# A nanobody against a Verrucomicrobiota toxin-antitoxin repressor

The site poses a mixed chemical problem. Leucine, methionine and phenylalanine side chains that need covering lie beside glutamine, asparagine and aspartate groups that need water or hydrogen-bond partners, on a surface made of helices and a strand. The target is annotated as the cytotoxic translational repressor of a toxin-antitoxin stability system from Verrucomicrobiota, and the binder is a 117-residue nanobody. All structures and outcomes here are computed from modelled interfaces, and none is measured.

Target sequence: MFQLTFSDQSMKALNGLDQLDQLAMMDAFAHLTAESLKNLDGSRLGTVSQKGQRMYRLRAKDYRIYFEVTGSILFARYILAPHSLKDFLVRSHLPLNEDFLEEEEPSFWNYLESLRKE

Starting nanobody: QVQLQESGGGLVQPGGSLRLSCAASGSISPNAVVGWYRQAPGKQRELVAAISSSGLTFYADSVKGRFTISRDNAKNTVYLQMNSLKPEDTAVYYCTAFDVVQAALYWGQGTQVTVSS

Here is the predicted structure of the unmutated complex.
Amino acid sequence: MFQLTFSDQSMKALNGLDQLDQLAMMDAFAHLTAESLKNLDGSRLGTVSQKGQRMYRLRAKDYRIYFEVTGSILFARYILAPHSLKDFLVRSHLPLNEDFLEEEEPSFWNYLESLRKE
Amino acid sequence: QVQLQESGGGLVQPGGSLRLSCAASGSISPNAVVGWYRQAPGKQRELVAAISSSGLTFYADSVKGRFTISRDNAKNTVYLQMNSLKPEDTAVYYCTAFDVVQAALYWGQGTQVTVSS
């Protein structure tokens, strides 16, 4: 099991959750193991990357958690709120199928980085 | 740090009842979501029941009507009452707490429940 740590952006997102979303977040983290990271469950767990940098992406209901792992420590760098992925895709005139974001997509990576300033 | 300790597991005949307890030894926010997971040999962990800080409950379809989760915040303890137990309920049961304020997920050591004649 991982020790969880959170960026400022992720902490703020967590503190804004309602009770059903807290449950969904708990369930999503509860299923993460070293084995699940090796055998990516494409429906719940994937990756995003740019220029040799990579993060895992975890789905919890309509939330997306972007995180890094070092040893037994999981660092949740970004938590993307419900509908935000869809709004980004629509605003950017991109396909609504998020699977292509596992390929390198600089505009999405830049969008994630912009969340840190908030 | 917070430690979760399960108790109340054991061997029971089909149709029987058990009550699991999960006691926390440390500061858990009264706002934490507490859940019970179970894992049978060779299967993935599954959420069985959960209870929010306001008393909102969730149950897996396989246990609805048979299991009841409750919490006693004064004792820092969560209970899982398991009635009408079936062989398919056989698993290790884990208590889990997700403290959103502390940004922490805690796990107990697990307690074995075996339903067999």
């Amino acid at each position: 099991m991982f020790q969880l740590t959170f960026s400022d952006q992720s902490m703020k997102a967590l503190n804004g959750l309602d009770q059903l979303d807290q449950l969904a977040m708990m369930d999503a983290f509860a299923h993460l193991t070293a084995e699940s990271l090796k055998n990516l469950d494409g429906s719940r767990l994937g990756t995003v990357s740019q220029k040799g940098q990579r993060m895992y992406r975890l789905r919890a209901k309509d939330y997306r958690i972007y995180f890094e792992v070092t040893g037994s420590i999981l660092f949740a760098r970004y938590i993307l709120a419900p509908h935000s992925l869809k709004d980004f895709l629509v605003r950017s005139h991109l396909p609504l199928n998020e699977d292509f974001l596992e390929e390198e997509e600089p505009s999405f990576w830049n969008y994630l980085e912009s969340l840190r300033k908030e | 740090q917070v430690q979760l300790q399960e108790s109340g597991g054991g061997l029971v005949q089909p149709g029987g009842s058990l009550r699991l307890s999960c006691a926390a030894s440390g500061s858990i926010s009264p706002n934490a979501v507490v859940g019970w997971y179970r894992q049978a040999p060779g299967k993935q962990r599954e959420l069985v029941a959960a209870i929010s800080s306001s008393g909102l409950t969730f149950y897996a379809d396989s246990v609805k009507g048979r299991f009841t989760i409750s919490r006693d915040n004064a004792k820092n303890t969560v209970y899982l009452q398991m009635n009408s137990l079936k062989p398919e309920d056989t698993a290790v049961y884990y208590c889990t707490a997700f403290d959103v304020v502390q940004a922490a997920l805690y796990w107990g050591q697990g307690t074995q429940v075996t339903v067999s004649s």

Numbering runs sequentially along each chain and follows no antibody scheme. In the starting model, the binder's CDR3 loop lies against target Leu4, Phe6, Met11 and Leu14 and nearby helical residues. CDR1 meets target Gln22 and Met26, CDR2 meets target Gln19, Leu20 and Leu23, and the framework reaches target Asp27, Ala30 and His31. Each variant makes one or more changes to the incumbent, the best design so far, and is compared with it.

## CDR3 and the neighbouring loops

Changing Val100 to Tyr in CDR3 is predicted to destabilize the complex greatly. The valine packs against target Leu14 and Gln22, whereas the tyrosine variant has no reliable pose. The larger ring may not fit among the surrounding side chains of this particular design.

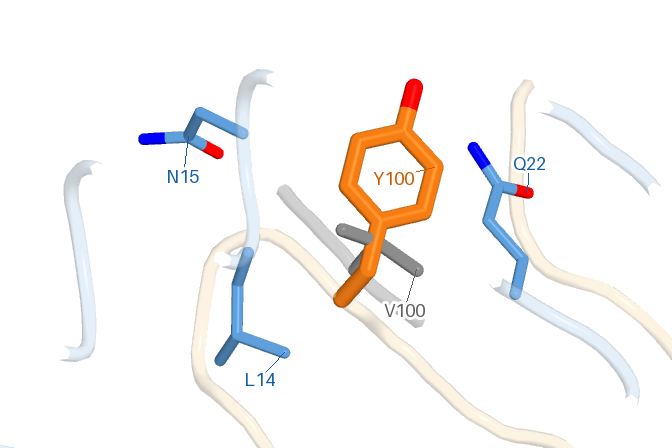
Val100 to Tyr, laid onto the earlier pose near target Leu14, Asn15 and Gln22, with the old side chain gray, the new one orange and target residues blue. The close-ups each come from a single predicted structure, whose polar contacts are dashed; the text counts only contacts that most of the models share.

Val33 to Arg in CDR1 and Phe98 to Leu in CDR3, applied together, yield a tighter predicted binder. Val33 packs on target Gln22 and Met26, while arginine, a long hydrogen-bond donor, bonds to the amides of Asn15 and Gln22. Phe98 lies on target Met25, Met26 and Phe29, while the smaller leucine meets Phe6, Leu14, Gln22 and Met26. The pose shifts, bringing binder Leu47 and Ala50 onto target Leu23 and breaking the hydrogen bonds from binder Tyr37 to target Asp27 and from binder Ser52 to target Gln19. Both changes are carried forward, with their separate shares unknown.

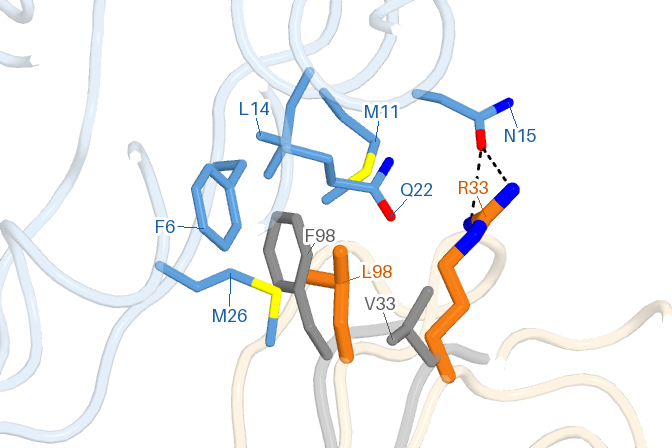
Phe98 to Leu and Val33 to Arg, with the old binder laid onto the new pose, near target Phe6, Leu14, Asn15, Gln22 and Met26.

Carrying Leu105 to Ile in CDR3, the nanobody is predicted to bind far worse than the incumbent. Leu105 pairs its backbone with target Leu4 and packs on Leu4 and Phe6, but the isoleucine variant cannot be placed with confidence. The two residues are isomers, so branching next to the backbone is a plausible cause.

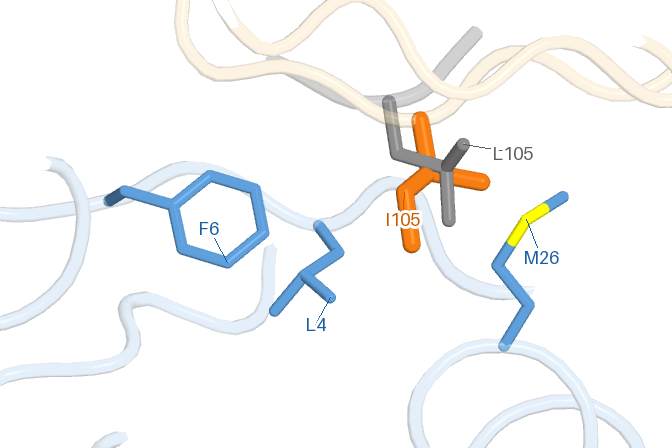
Leu105 to Ile beside target Leu4, Phe6 and Met26.

Changing Leu56 to Gln, Leu98 to Lys and Ala103 to Leu sharply destabilizes the modelled complex, leaving no dependable pose. In the incumbent, Leu56 of CDR2 rests on target Gln19, and Ala103 of CDR3 pairs its backbone with target Phe6. Lysine would put a charge into the largely nonpolar surroundings of Leu98, though any of the changes could be responsible.

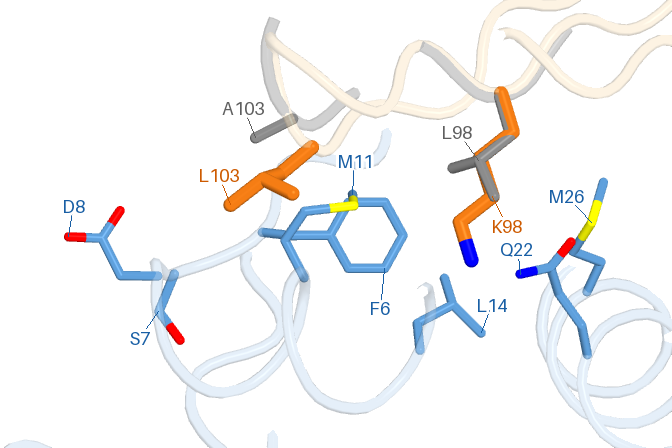
Leu98 to Lys and Ala103 to Leu, laid onto the earlier pose near target Phe6, Met11, Leu14 and Met26.

Arg33 to Leu, Leu56 to Gly and Leu105 to Tyr together yield a much looser predicted binder. Leucine cannot make the arginine's hydrogen bonds, glycine has no side chain to lay on target Gln19, and tyrosine adds bulk near target Leu4 and Phe6. No convincing pose emerges, and this variant cannot separate the effects.

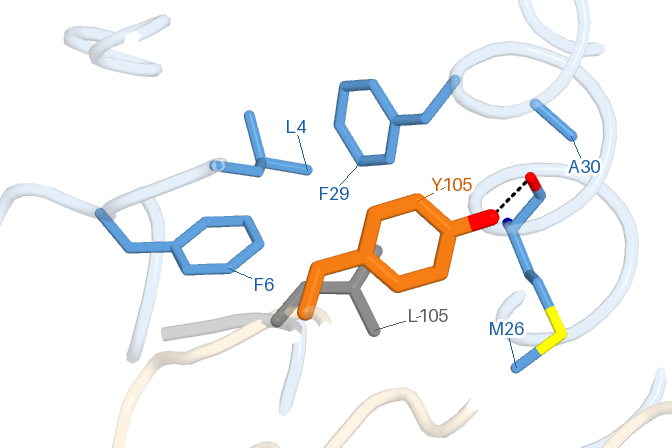
Leu105 to Tyr near target Leu4, Phe6, Met26 and Phe29.

With Asp99 to Arg and Val100 to Thr in CDR3, the binder is expected to bind far worse, and its placement is uncertain. Asp99 only grazes target Met11, while Val100 now packs on Met11 and Asn15. The charge reversal may disturb the loop, or the threonine hydroxyl may sit poorly against methionine.

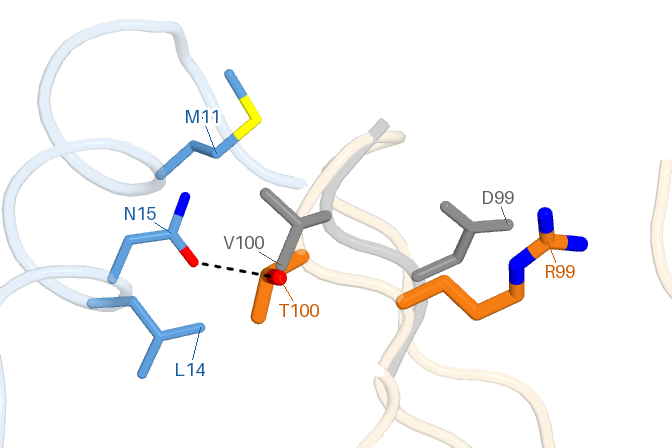
Val100 to Thr and Asp99 to Arg near target Met11, Leu14 and Asn15.

## CDR1 and the target's strand

Changing Arg33 to Leu alone destabilizes the predicted complex. Leucine packs on target Gln22, Leu23 and Met26 but gives up the hydrogen bonds to Asn15 and Gln22. Binder Tyr37 and Ser52 regain their original hydrogen bonds, while binder Ala103 loses its backbone pairing with target Phe6. This suggests that arginine helps hold the shifted pose.

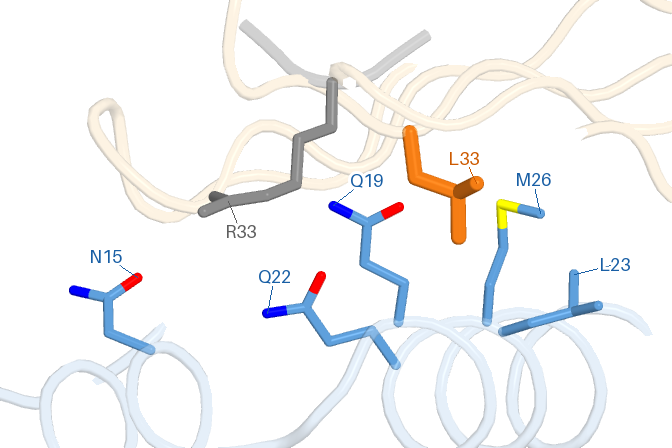
Arg33 to Leu among target Asn15, Gln19, Gln22, Leu23 and Met26.

Leu105 to Tyr, applied by itself, yields a tighter predicted binder. Tyrosine keeps the backbone bond to target Leu4 and the packing on Leu4 and Phe6, and it extends to Met26, which binder Leu98 no longer touches. Binder Tyr37 also recovers its hydrogen bond to target Asp27. Aromatic rings pack well against methionine, which may explain the gain. The change is carried forward, and the earlier loss with this tyrosine probably came from its companions.

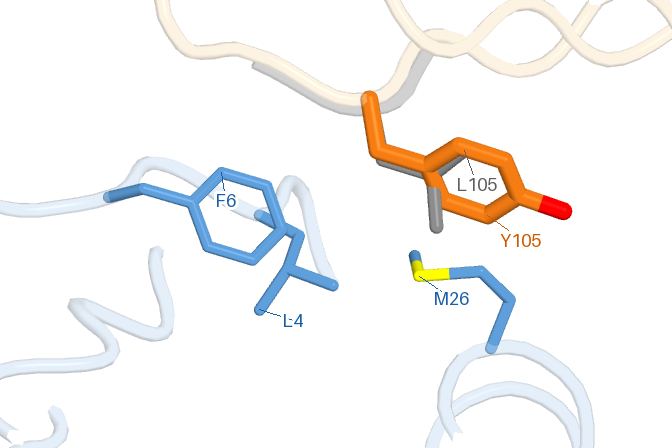
Leu105 to Tyr against target Leu4, Phe6 and Met26.

Carrying Arg33 to Leu on this new background, the nanobody is predicted to bind far worse than the incumbent. The hydrogen-bond donor for target Asn15 and Gln22 is again removed, and this time no trustworthy pose remains. The contacts do not explain why the penalty is larger.

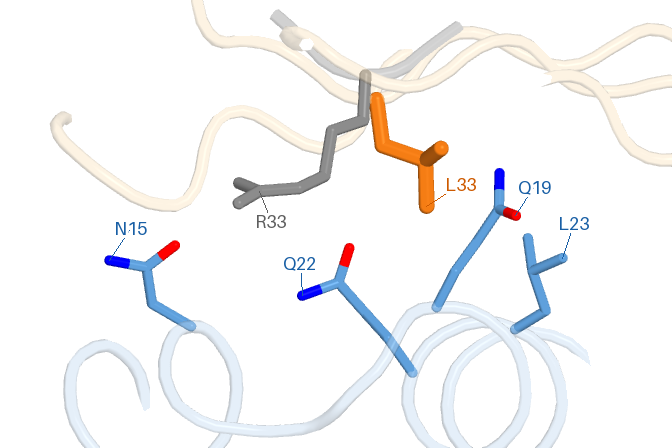
Arg33 to Leu, laid onto the earlier pose near target Asn15, Gln19, Gln22 and Leu23.

## CDR2 and the target's helical face

Changing Ala50 to Gln, Thr57 to Lys and Ala103 to Thr strongly destabilizes the computed complex, which has no well-defined pose. In CDR2, Ala50 packs on target Leu23 and Thr57 just brushes Gln19, while Ala103 lies against target Phe6 and Met11. Both alanines give way to larger, polar residues at nonpolar contacts, and either substitution could be costly.

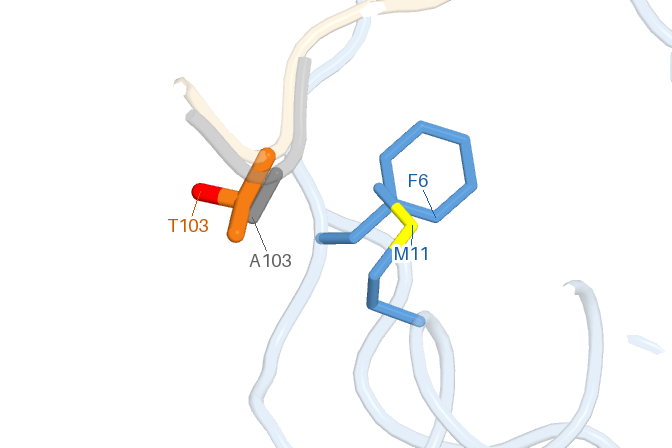
Ala103 to Thr beside target Phe6 and Met11.

Phe58 to Leu in CDR2, applied with Val100 to Asn, yields a far looser binder in the prediction. Position 58 keeps target Leu23 but loses Leu20, and position 100 keeps target Met11 but loses Asn15. Binder Leu56 also leaves target Gln19, although Leu98 regains target Met26. Thinner coverage of the helical face may contribute to the loss.

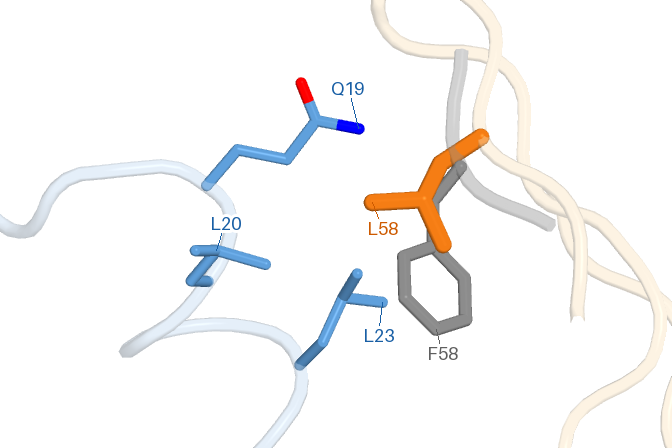
Phe58 to Leu near target Gln19, Leu20 and Leu23.

Carrying Leu56 to Trp, Phe58 to Tyr and Val100 to Tyr, the nanobody is predicted to bind better than the incumbent. Leu56 meets only target Gln19, including through a backbone hydrogen bond. Tryptophan drops that bond but spreads across Gln19, Leu20 and Leu23, while Tyr58 retains only Leu23. Tyr100 keeps the packing on target Met11 and Asn15 and adds both packing and a hydrogen bond at Gln22. Binder Arg33 gains a hydrogen bond to target Gln19.

All three changes are carried forward, and none can be credited alone. Tyr100 was strongly disfavored in the starting design, so the shifted pose or its new companions may be what accommodates it.

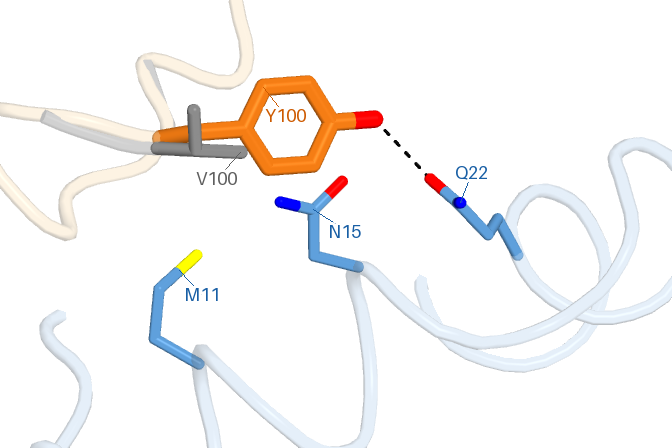
Val100 to Tyr against target Met11, Asn15 and Gln22.

Changing Tyr58 to Leu and Leu98 to Tyr is predicted to destabilize the complex severely, and no credible pose results. Tyr58 covers target Leu23, and Leu98 fits among target Phe6, Leu14 and Met26. A rigid ring with a hydroxyl may crowd that hollow, though the loss of the ring at position 58 could also matter.

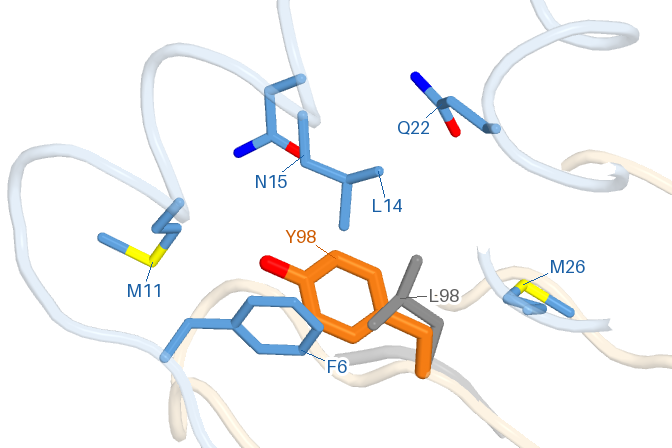
Leu98 to Tyr among target Phe6, Leu14, Gln22 and Met26.

Ser52 to Ala, Tyr58 to Glu and Tyr100 to Gln, applied together, yield a looser predicted binder. Position 52 in CDR2 stays at the margin of target Gln19. Glu58 still meets target Leu23, but sets a charge beside it, and binder Arg33 loses its contact there. Gln100 keeps target Met11 and Asn15 while losing the packing and hydrogen bond at Gln22. Removing the two rings plausibly accounts for the decline.

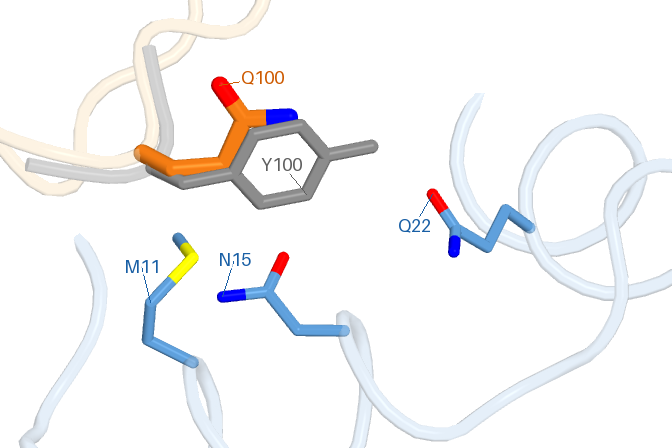
Tyr100 to Gln near target Met11, Asn15 and Gln22.

## The CDR3 contacts and the CDR2 flank

With Leu98 to Trp and Tyr100 to Leu, the binder is expected to bind far worse than the incumbent. Trp98 leaves target Phe6 and Leu14 and lies on Leu23 and Met26. Leu100 meets only target Leu14, with no hydrogen bond to Gln22. Binder Ala103 and Tyr105 both lose their backbone pairing, which suggests that the changes pull CDR3 off the target's strand.

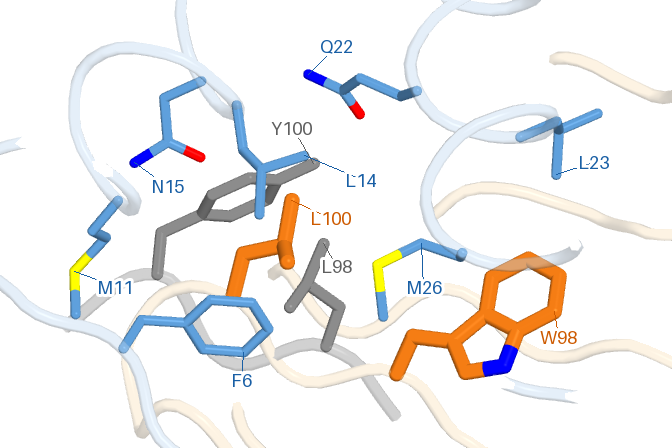
Tyr100 to Leu and Leu98 to Trp near target Phe6, Leu14, Gln22, Leu23 and Met26.

Changing Leu98 to Tyr and Tyr105 to Asp greatly destabilizes the modelled complex and leaves its geometry unresolved. Tyrosine again adds bulk beside target Phe6 and Leu14, while aspartate replaces the ring on target Leu4 and Met26 with a short, charged group. Either could disrupt this nonpolar patch.

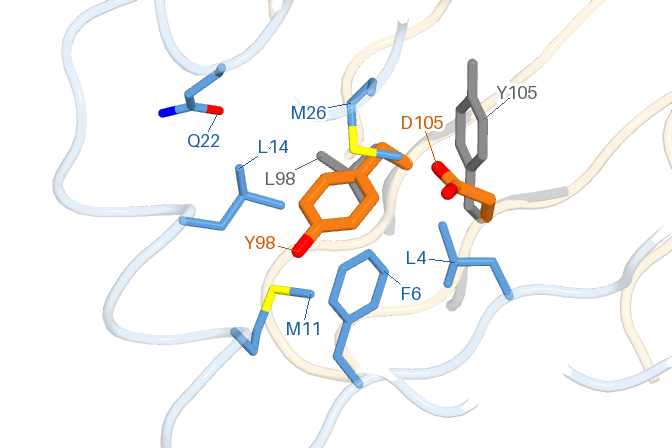
Leu98 to Tyr and Tyr105 to Asp, laid onto the earlier pose near target Leu4, Phe6, Leu14 and Met26.

Ser52 to Gly, Trp56 to Ser and Val101 to Thr yield a looser predicted binder. Ser56 hydrogen-bonds to target Gln19 but gives up the tryptophan's broad packing, although binder Tyr58 now reaches target Leu20. Gly52 loses an already marginal contact, and position 101 in CDR3 has no steady contact before or after. The missing indole is therefore the likeliest cause.

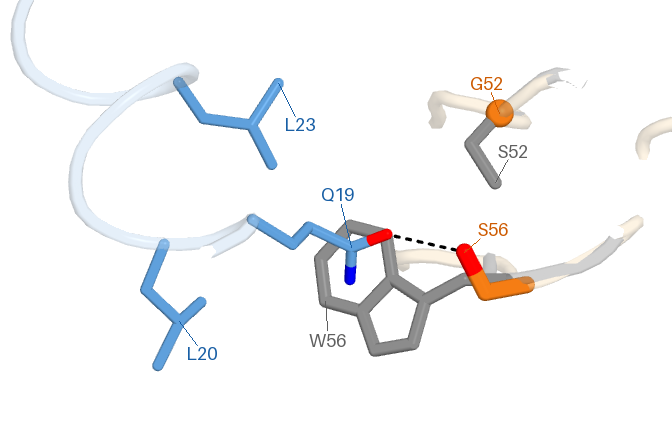
Trp56 to Ser and Ser52 to Gly near target Gln19, Leu20 and Leu23.

Carrying Tyr105 to Lys, the nanobody is predicted to bind far worse, with no reliable placement. Lysine could in principle keep the backbone bond to target Leu4, so the loss probably reflects a flexible, charged side chain replacing the ring on Leu4 and Met26.

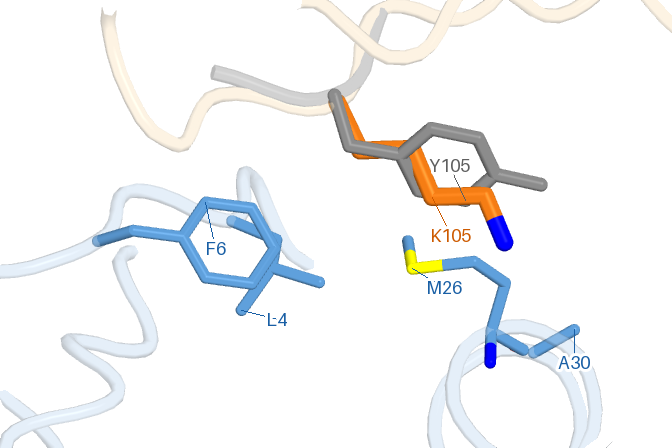
Tyr105 to Lys, laid onto the earlier pose near target Leu4, Phe6, Met26 and Ala30.

Changing Ala103 to Ile is predicted to destabilize the complex greatly. Isoleucine retains the backbone bond to target Phe6 and the packing on Phe6 and Met11, and binder Tyr100 loses its packing on target Gln22. These contacts hardly explain so large a drop, though the added bulk may strain the loop.

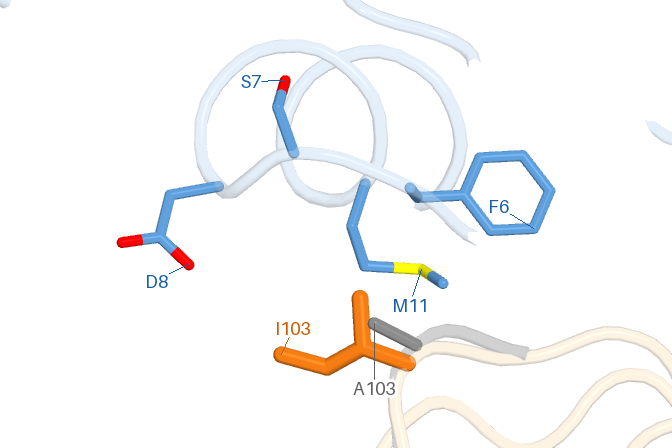
Ala103 to Ile beside target Phe6, Ser7, Asp8 and Met11.

## The whole interface

The best design combines Val33 to Arg, Leu56 to Trp, Phe58 to Tyr, Phe98 to Leu, Val100 to Tyr and Leu105 to Tyr. It is predicted to bind far better than the starting nanobody, and its modelled interface is moderately confident.

Final nanobody: QVQLQESGGGLVQPGGSLRLSCAASGSISPNARVGWYRQAPGKQRELVAAISSSGWTYYADSVKGRFTISRDNAKNTVYLQMNSLKPEDTAVYYCTALDYVQAAYYWGQGTQVTVSS

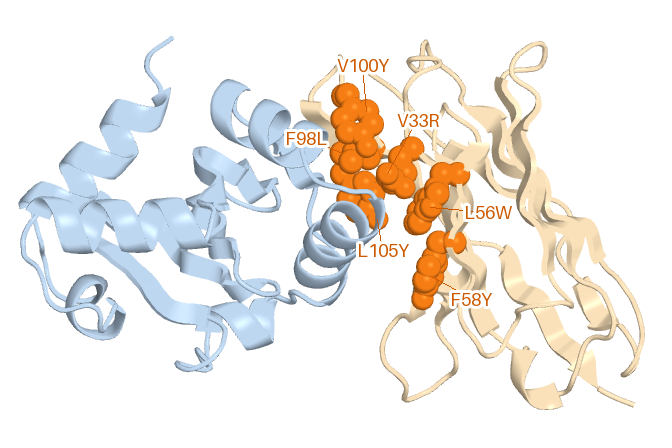
The final complex, with the target pale blue, the binder pale orange and side chains that differ from the start as orange spheres.

The predictions favor a CDR3 that pairs with the target's strand, through the backbone of binder Ala103 at target Phe6 and of binder Tyr105 at target Leu4. Position 103 does best small. Position 105 favors tyrosine over leucine, with the ring reaching target Met26, and position 98 favors a moderately sized aliphatic residue among target Phe6, Leu14 and Met26.

On the helical face, the predictions favor hydrogen-bond donors toward the target's amides and broad rings over its leucines. Binder Arg33 bonds to target Gln19, and binder Tyr100 bonds to Gln22 while covering Met11 and Asn15. Binder Trp56 and Tyr58 cover the patch around target Leu20 and Leu23, helped by Leu47 and Ala50. These three aromatic residues are supported as a set, and Tyr100 depends on its context. In the framework, binder Tyr37, Gln44, Arg45 and Trp107 hold the edge formed by target Asp27, Ala30 and His31.

The clearest things to avoid, each predicted to weaken binding on its own, are leucine at binder position 33, isoleucine at 103 or 105, and lysine at 105. Large rings or a charge at 98, and the removal of rings at 56, 58 or 100, are also disfavored, although that evidence comes from combined changes.